A nanobody against a Chloroflexota ribosomal protein, one trial at a time

The target is the small ribosomal subunit protein bS6 from Chloroflexota, and the binder is a nanobody. Residues are numbered sequentially along each chain as shown.

Target sequence: MREYELTFIVSPSGEEDQLQATIERVSRLVAGVEGEVTDVQPWGRRRLAYPIRHQRDGYFVTLRLRCRAQATAEIERALGLTEEVLRHLLVRWEAA

Starting nanobody: EVQLVESGGGLVQAGGSLRLSCVASGITISDLILAWYRQPPGNERDWVATIRGERTEYADSVKGRFTVSRDNAKNTLYLQMNSLEPEDTATYYCWDFDDDIWGQGTLVTVSS

Predicted complex (target, then binder):
Amino acid sequence: MREYELTFIVSPSGEEDQLQATIERVSRLVAGVEGEVTDVQPWGRRRLAYPIRHQRDGYFVTLRLRCRAQATAEIERALGLTEEVLRHLLVRWEAA
Amino acid sequence: EVQLVESGGGLVQAGGSLRLSCVASGITISDLILAWYRQPPGNERDWVATIRGERTEYADSVKGRFTVSRDNAKNTLYLQMNSLEPEDTATYYCWDFDDDIWGQGTLVTVSS
């Protein structure tokens, strides 16, 4: 088991609960590969330098998670298929 | 309008050091999530390092040898590369995660 930091941008085009629903959906994806979300840090709504799908803003969220190193490819594949997730960055996390 | 421009690449002997720069224009980098990636010849682009606020993270292969930093006054992201190995040979790119903007890359060649 290794720790990872996952930052992703959620489309603001849904209703006000889309961010929370998306966080829960991503958490279920992680659980589906026997991983665990250990921390959730929503950043709030931030402006994009260029619009994505006519959206000028996005909700930024950073999660810390634990999973097997082999599971990271599946998590990234599933995030790429999650329509409300505009972009993600999954990187190894290590306590200072 | 928004551009990232890498520089500082070149030919260096194994064991040597280089510092790469990524100068941003048209956007302020102070609040961005920024990353370095590298593409070895004939291979896919691999993550190297990320900086978010004060937090830095590194790929296992470079940890302890590379340091990512930014200078907000110069609007520049840096990658200090020490103890270079031939396996570090690649084109290095900076990436603005927030906006999905890449630089054009700078080539680093490490000879034995």

Every structure and every effect described here was computed by a model, and none has been checked in the laboratory.

The first trial was G53Q, in CDR2, the second of the nanobody's three binding loops. G53 had no steady contact with the target. Exchanging glycine, which has no side chain, for the longer, polar glutamine was computed to be neutral, so the starting design remained the current lead. Q53 made no steady contact either. The one change nearby was that the binder's E57 now packed against the target's V91. A likely reading is that a side chain that doesn't reach the target has little to offer it.

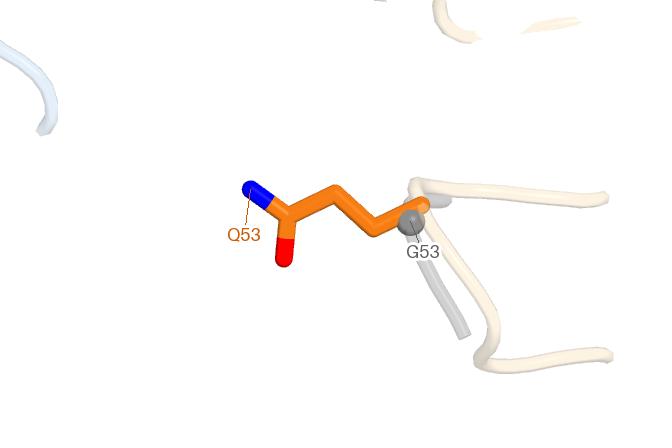
Close-up of G53Q, with the old side chain in gray and the new one in orange; target residues are blue in these views, but none is close enough to be drawn here. The close-ups each come from a single predicted structure, whose polar contacts are dashed; the text counts only contacts that most of the models share.

Next came D100S, in CDR3, the third binding loop. In the current lead, the negatively charged D100 packed against the target's R87 and formed a salt bridge with it. Serine is smaller and uncharged. The replacement was computed to be strongly unfavorable, and the lead did not change. The model could not place this variant dependably, so no new contacts can be read from it. The loss probably reflects the missing negative charge opposite R87, which serine cannot supply.

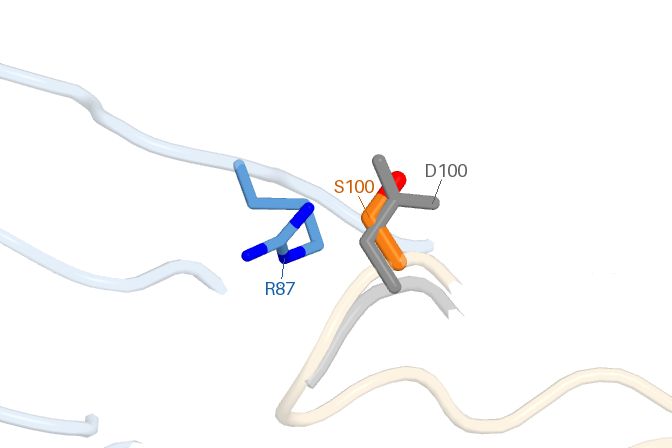
Close-up of D100S, with the target's R87.

The third trial, D98Y, stayed in CDR3. D98 formed a salt bridge with the target's R46, packed against F60, and made a hydrogen bond to R87 through its own backbone. Tyrosine in its place is much larger and carries no charge. This too was computed to be highly unfavorable, and the lead was kept. With no reliable placement for the variant, its contacts are unknown. One plausible cause is size: a bulky ring may not fit where a small side chain had sat.

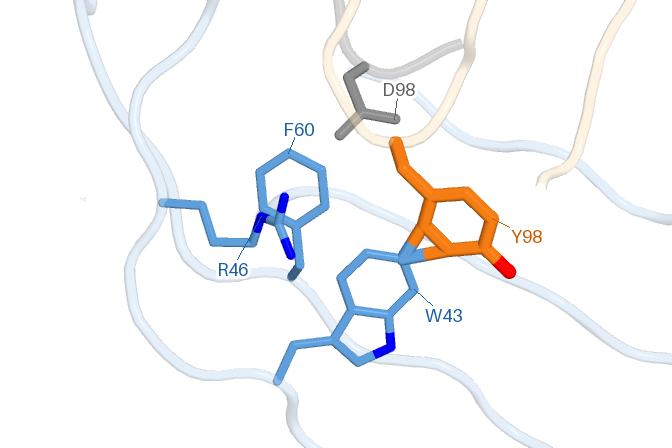
Close-up of D98Y, with the target's W43, R46 and F60.

In the fourth trial, F97S, the residue replaced was the CDR3 phenylalanine that packed against the target's T7, I9, F60, R87, H88 and L89. Its backbone also made a hydrogen bond to R87. Serine keeps a backbone but gives up the whole aromatic ring. The model judged the change severely unfavorable, and the lead stood. It also gave no trustworthy pose for S97. Serine is probably too small and too polar to replace the ring among those target residues.

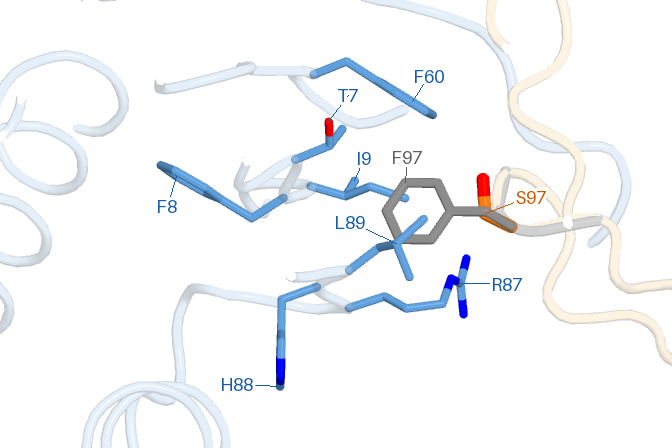
Close-up of F97S, the variant laid onto the earlier design's pose, with the target's T7, F8, I9, F60, R87, H88 and L89.

Trial five returned to CDR2 with E57N. E57 packed against the target's W93, and its side chain made a hydrogen bond to the backbone of E94, but its negative charge also lay close to the target's E5, which is negative too. Asparagine is polar, a little shorter, and neutral. The replacement was computed to be favorable, and E57N was carried forward as the new lead. N57 packed against V91 and E94, and its side chain bonded to the backbone of R92. Nearby, the binder's W47 gained packing on R92, and its R52 gained a hydrogen bond to T62. The gain may come from relieving the repulsion between two negative charges.

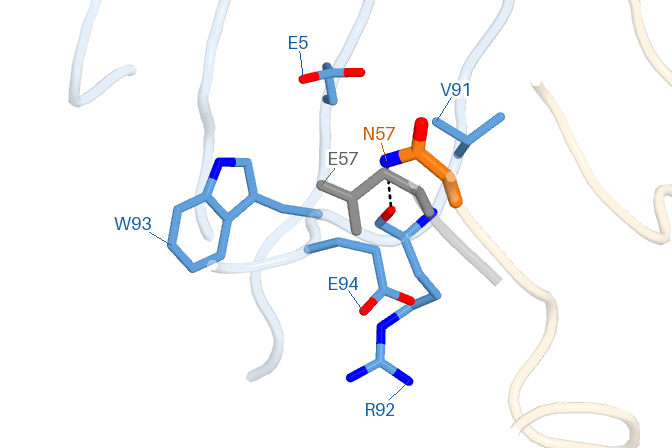
Close-up of E57N, with the target's E5, V91, R92, W93 and E94.

The sixth trial revisited position 98 with D98N. As before, D98 had its salt bridge with the target's R46, its packing on F60 and its backbone hydrogen bond to R87. Asparagine has nearly the same size and shape as aspartate but no charge. The model scored this as a favorable change, and D98N joined the lead. N98 kept the packing on F60 and the backbone bond to R87, while the salt bridge with R46 was gone. The binder's I33 gained packing on T7, though R52 lost its bond to T62 and N57 its packing on E94. Losing a salt bridge would not normally be expected to help, and the contacts don't account for the improvement. They do suggest that a side chain of this size can be accommodated here without the charge.

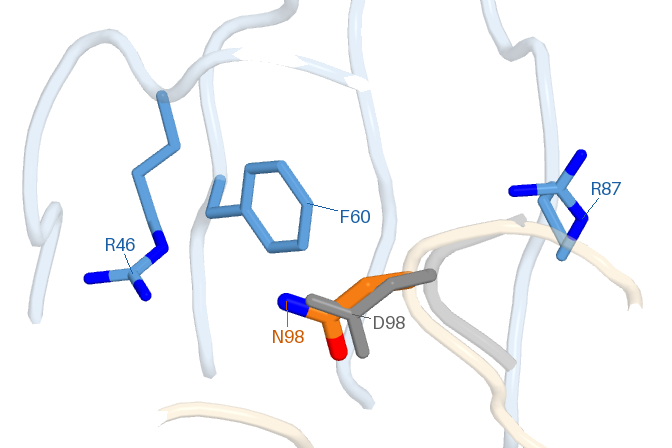
Close-up of D98N, with the target's R46, F60 and R87.

Trial seven was Y58R, in CDR2. Y58 came only marginally near the target's R92. Arginine is long and positively charged. The exchange was computed to be favorable, and Y58R was added to the lead. R58 formed a salt bridge with the target's E94, and its backbone made a hydrogen bond to the same residue. Neighboring contacts rearranged: N57 now bonded to E5 and to the backbone of E94 instead of the backbone of R92, and the binder's K63 gave up its own salt bridge with E94. Opposite charges meeting at E94 are the likely source of the benefit.

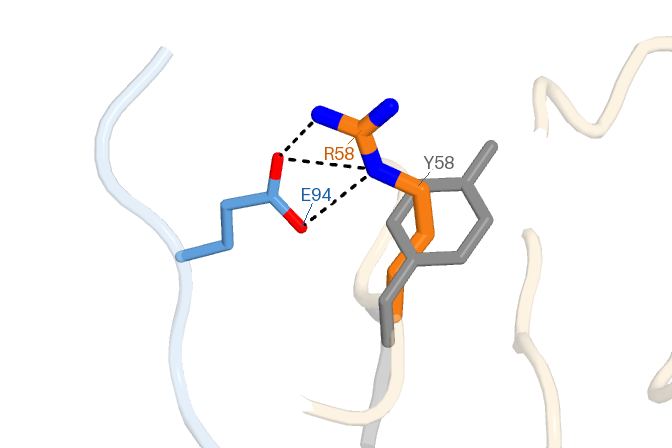
Close-up of Y58R, with the target's E94.

The eighth trial, F97E, put a negatively charged side chain where the CDR3 phenylalanine packed against T7, I9, F60, R87, H88 and L89. Since R87 is positive, one might imagine a new salt bridge. The prediction was a heavily unfavorable effect, and the lead was unchanged. No confident arrangement emerged for E97, so whether it could reach R87 is unknown. Probably a charged side chain is a poor substitute for an aromatic ring beside the nonpolar I9, F60 and L89.

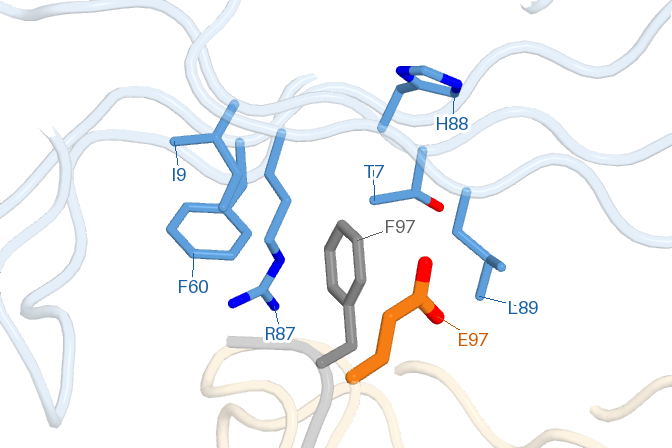
Close-up of F97E, with the target's T7, I9, F60, R87, H88 and L89.

Trial nine made two replacements together, N57Q+R58Y. In the current lead, N57 bonded to the target's E5 and to the backbone of E94 and packed against V91 and R92, while R58 held its salt bridge and backbone hydrogen bond with E94. The pair was computed to be very unfavorable and was not adopted. Q57 still bonded to E5 and packed on it, but its other contacts were gone, and Y58 only brushed R92 and E94. K63 recovered its salt bridge with E94, whereas R52 lost packing on T62 and R55 lost its bond to the backbone of E94. Losing the positive charge of R58 may have contributed, but this trial can't divide the effect between the two replacements.

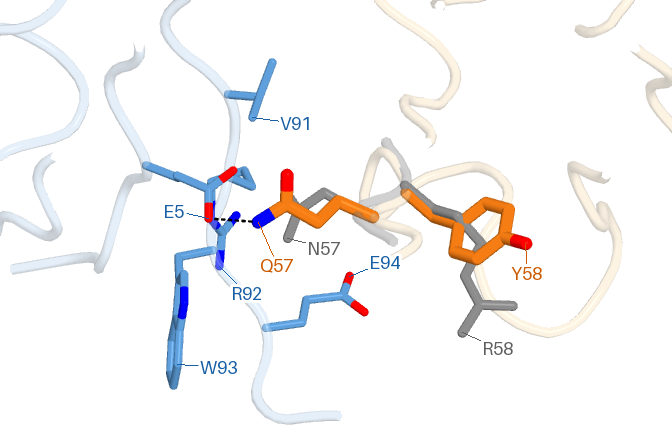
Close-up of N57Q+R58Y, with the target's E5, V91, R92, W93 and E94.

The tenth trial was W95K, in CDR3. W95 laid its large aromatic side chain against the target's R87 and L89. Lysine is flexible and positively charged. The change was computed to be unfavorable, so W95 stayed. K95 had no steady contact with the target, and the binder's F97 lost its packing on F60. A positive side chain next to the positive R87 is likely to be repelled, and it cannot replace the tryptophan's broad surface.

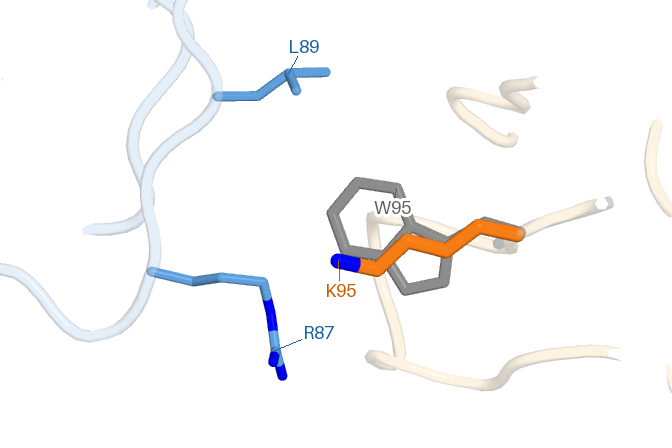
Close-up of W95K, with the target's R87 and L89.

Trial eleven, R55V, concerned a CDR2 arginine that formed a salt bridge with the target's E5, packed against W93, and bonded through its side chain to the backbone of E94. Valine is small, nonpolar and uncharged. The effect was computed to be close to nil, and the lead was left as it was. V55 kept only the packing on W93, and N57 gained packing on that same tryptophan. Nonpolar contact with W93 may have made up for the lost polar ones.

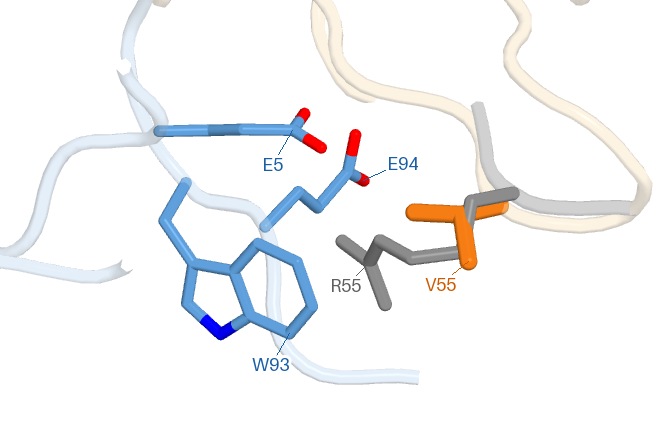
Close-up of R55V, with the target's E5, W93 and E94.

Trial twelve, R58N, tested position 58 by itself. R58 still paired with the target's E94 through a salt bridge and a backbone hydrogen bond. Asparagine is shorter and neutral. This was computed to be unfavorable, and R58 was retained. N58 kept the backbone bond, and its side chain both bonded to E94 and packed on it. N57, however, exchanged its bonds to E5 and the backbone of E94 for one to the backbone of R92. Because N58 still touched E94, the missing positive charge is the likeliest explanation.

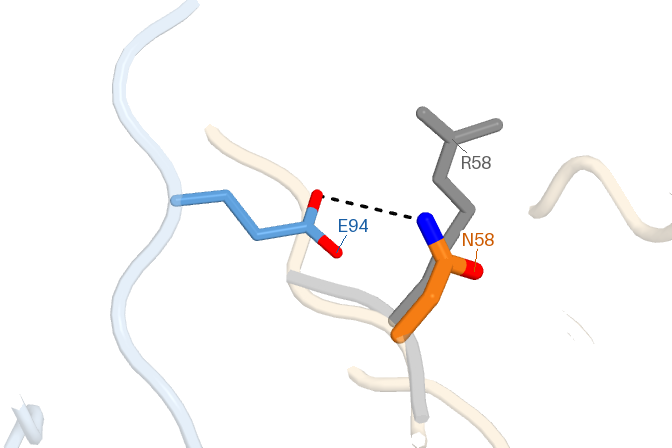
Close-up of R58N, with the target's E94.

The thirteenth trial, F97Q, offered a polar but uncharged side chain in place of the phenylalanine surrounded by T7, I9, F60, R87, H88 and L89. It was computed to be profoundly unfavorable, and the lead held. Once more the model had no dependable pose to show. Glutamine is longer than serine and lacks glutamate's charge, so neither small size nor charge alone explains the losses here; the absence of a nonpolar ring fits all three.

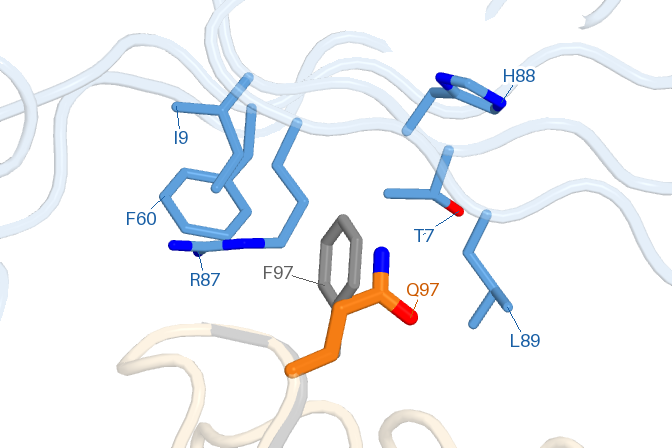
Close-up of F97Q, the variant laid onto the earlier design's pose, with the target's T7, I9, F60, R87, H88 and L89.

Trial fourteen paired two replacements in CDR1, the first binding loop: D31F+I33L. D31 sat at the margin, only just near the target's W43 and R46, while I33 packed against T7 and W43. Together the replacements were computed to be favorable, and both entered the lead. Yet F31 remained at the margin, and L33 packed on the same two residues as before. Elsewhere, N57 gained packing on W93 and R52 lost a salt bridge with E5. The contacts don't explain the improvement, and the two replacements cannot be credited separately.

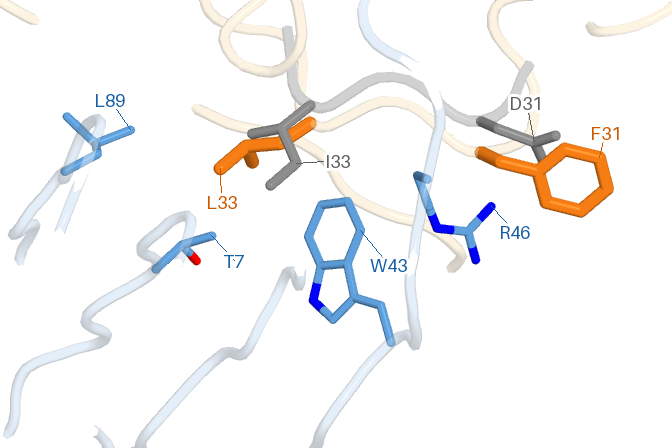
Close-up of D31F+I33L, with the target's T7, W43, R46 and L89.

In trial fifteen, F97L, phenylalanine gave way to another nonpolar side chain, this one without a ring. F97 still had its full set of neighbors: T7, I9, F60, R87, H88 and L89. The replacement was computed to be drastically unfavorable, and F97 remained in the lead. L97 had no reliable pose. Nonpolar character alone therefore seems insufficient, and the flat aromatic ring itself probably matters.

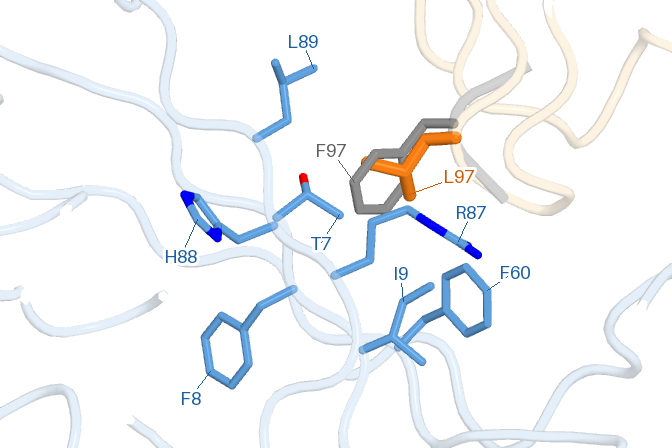
Close-up of F97L, with the target's T7, F8, I9, F60, R87, H88 and L89.

Trial sixteen combined R52Q+F97N. R52, in CDR2, bonded to the target's Q41 and packed against W43 and T62; F97 filled its usual place in CDR3. The combination was computed to be extremely unfavorable, and neither replacement was kept. Neither new side chain could be placed with confidence. Loss of the aromatic ring at 97 is a likely contributor, but the share due to R52Q is unknown.

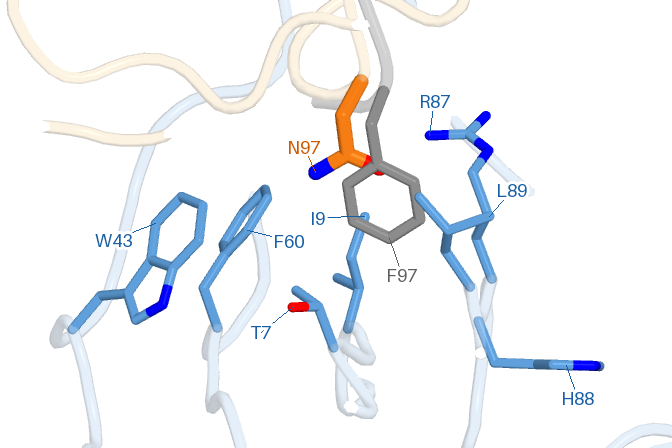
Close-up of F97N from the R52Q+F97N trial, the variant laid onto the earlier design's pose, with the target's T7, I9, W43, F60, R87, H88 and L89.

The best design overall was therefore the one reached with D31F+I33L, which also carries E57N, D98N and Y58R. It is predicted to be far better than the starting nanobody.

Final nanobody: EVQLVESGGGLVQAGGSLRLSCVASGITISFLLLAWYRQPPGNERDWVATIRGERTNRADSVKGRFTVSRDNAKNTLYLQMNSLEPEDTATYYCWDFNDDIWGQGTLVTVSS

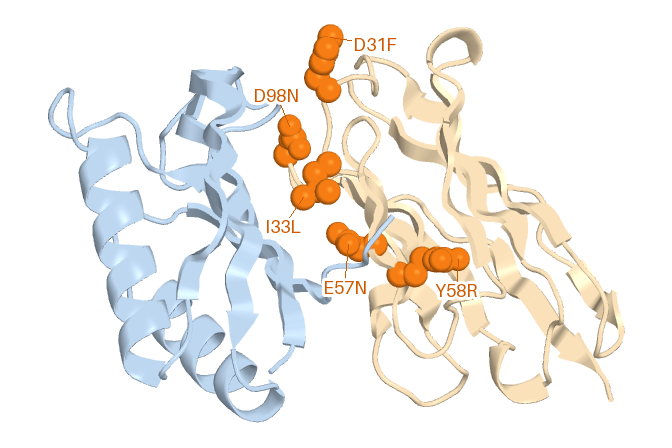
The whole final complex, with the target in pale blue, the binder in pale orange, and the side chains that differ from the start shown as orange spheres.

What does this target want from a binder? The predictions favor a CDR3 built around phenylalanine at 97, set among T7, I9, F60, R87, H88 and L89. Serine, glutamate, glutamine and leucine all fared very badly there, as did asparagine when paired with R52Q. Beside it, they favor a broad aromatic side chain at 95 over lysine, and a negative charge at 100 to meet R87. Position 98 favors the small, neutral asparagine over aspartate, and tyrosine should be avoided.

In CDR2, the predictions favor a positive side chain at 58 to pair with E94, and asparagine rather than glutamate at 57, near the acidic E5. Glutamine at 57 is unproven, since it was tried only alongside the loss of R58. Position 55 appears tolerant, with arginine and valine about equal, and position 53 gains nothing from a longer side chain. In CDR1, phenylalanine at 31 and leucine at 33 are favored as a pair, for reasons the contacts leave open. The broad advice is to keep the aromatic core of CDR3, match charges at R87 and E94, and avoid placing negative charge near E5 or positive charge against R87.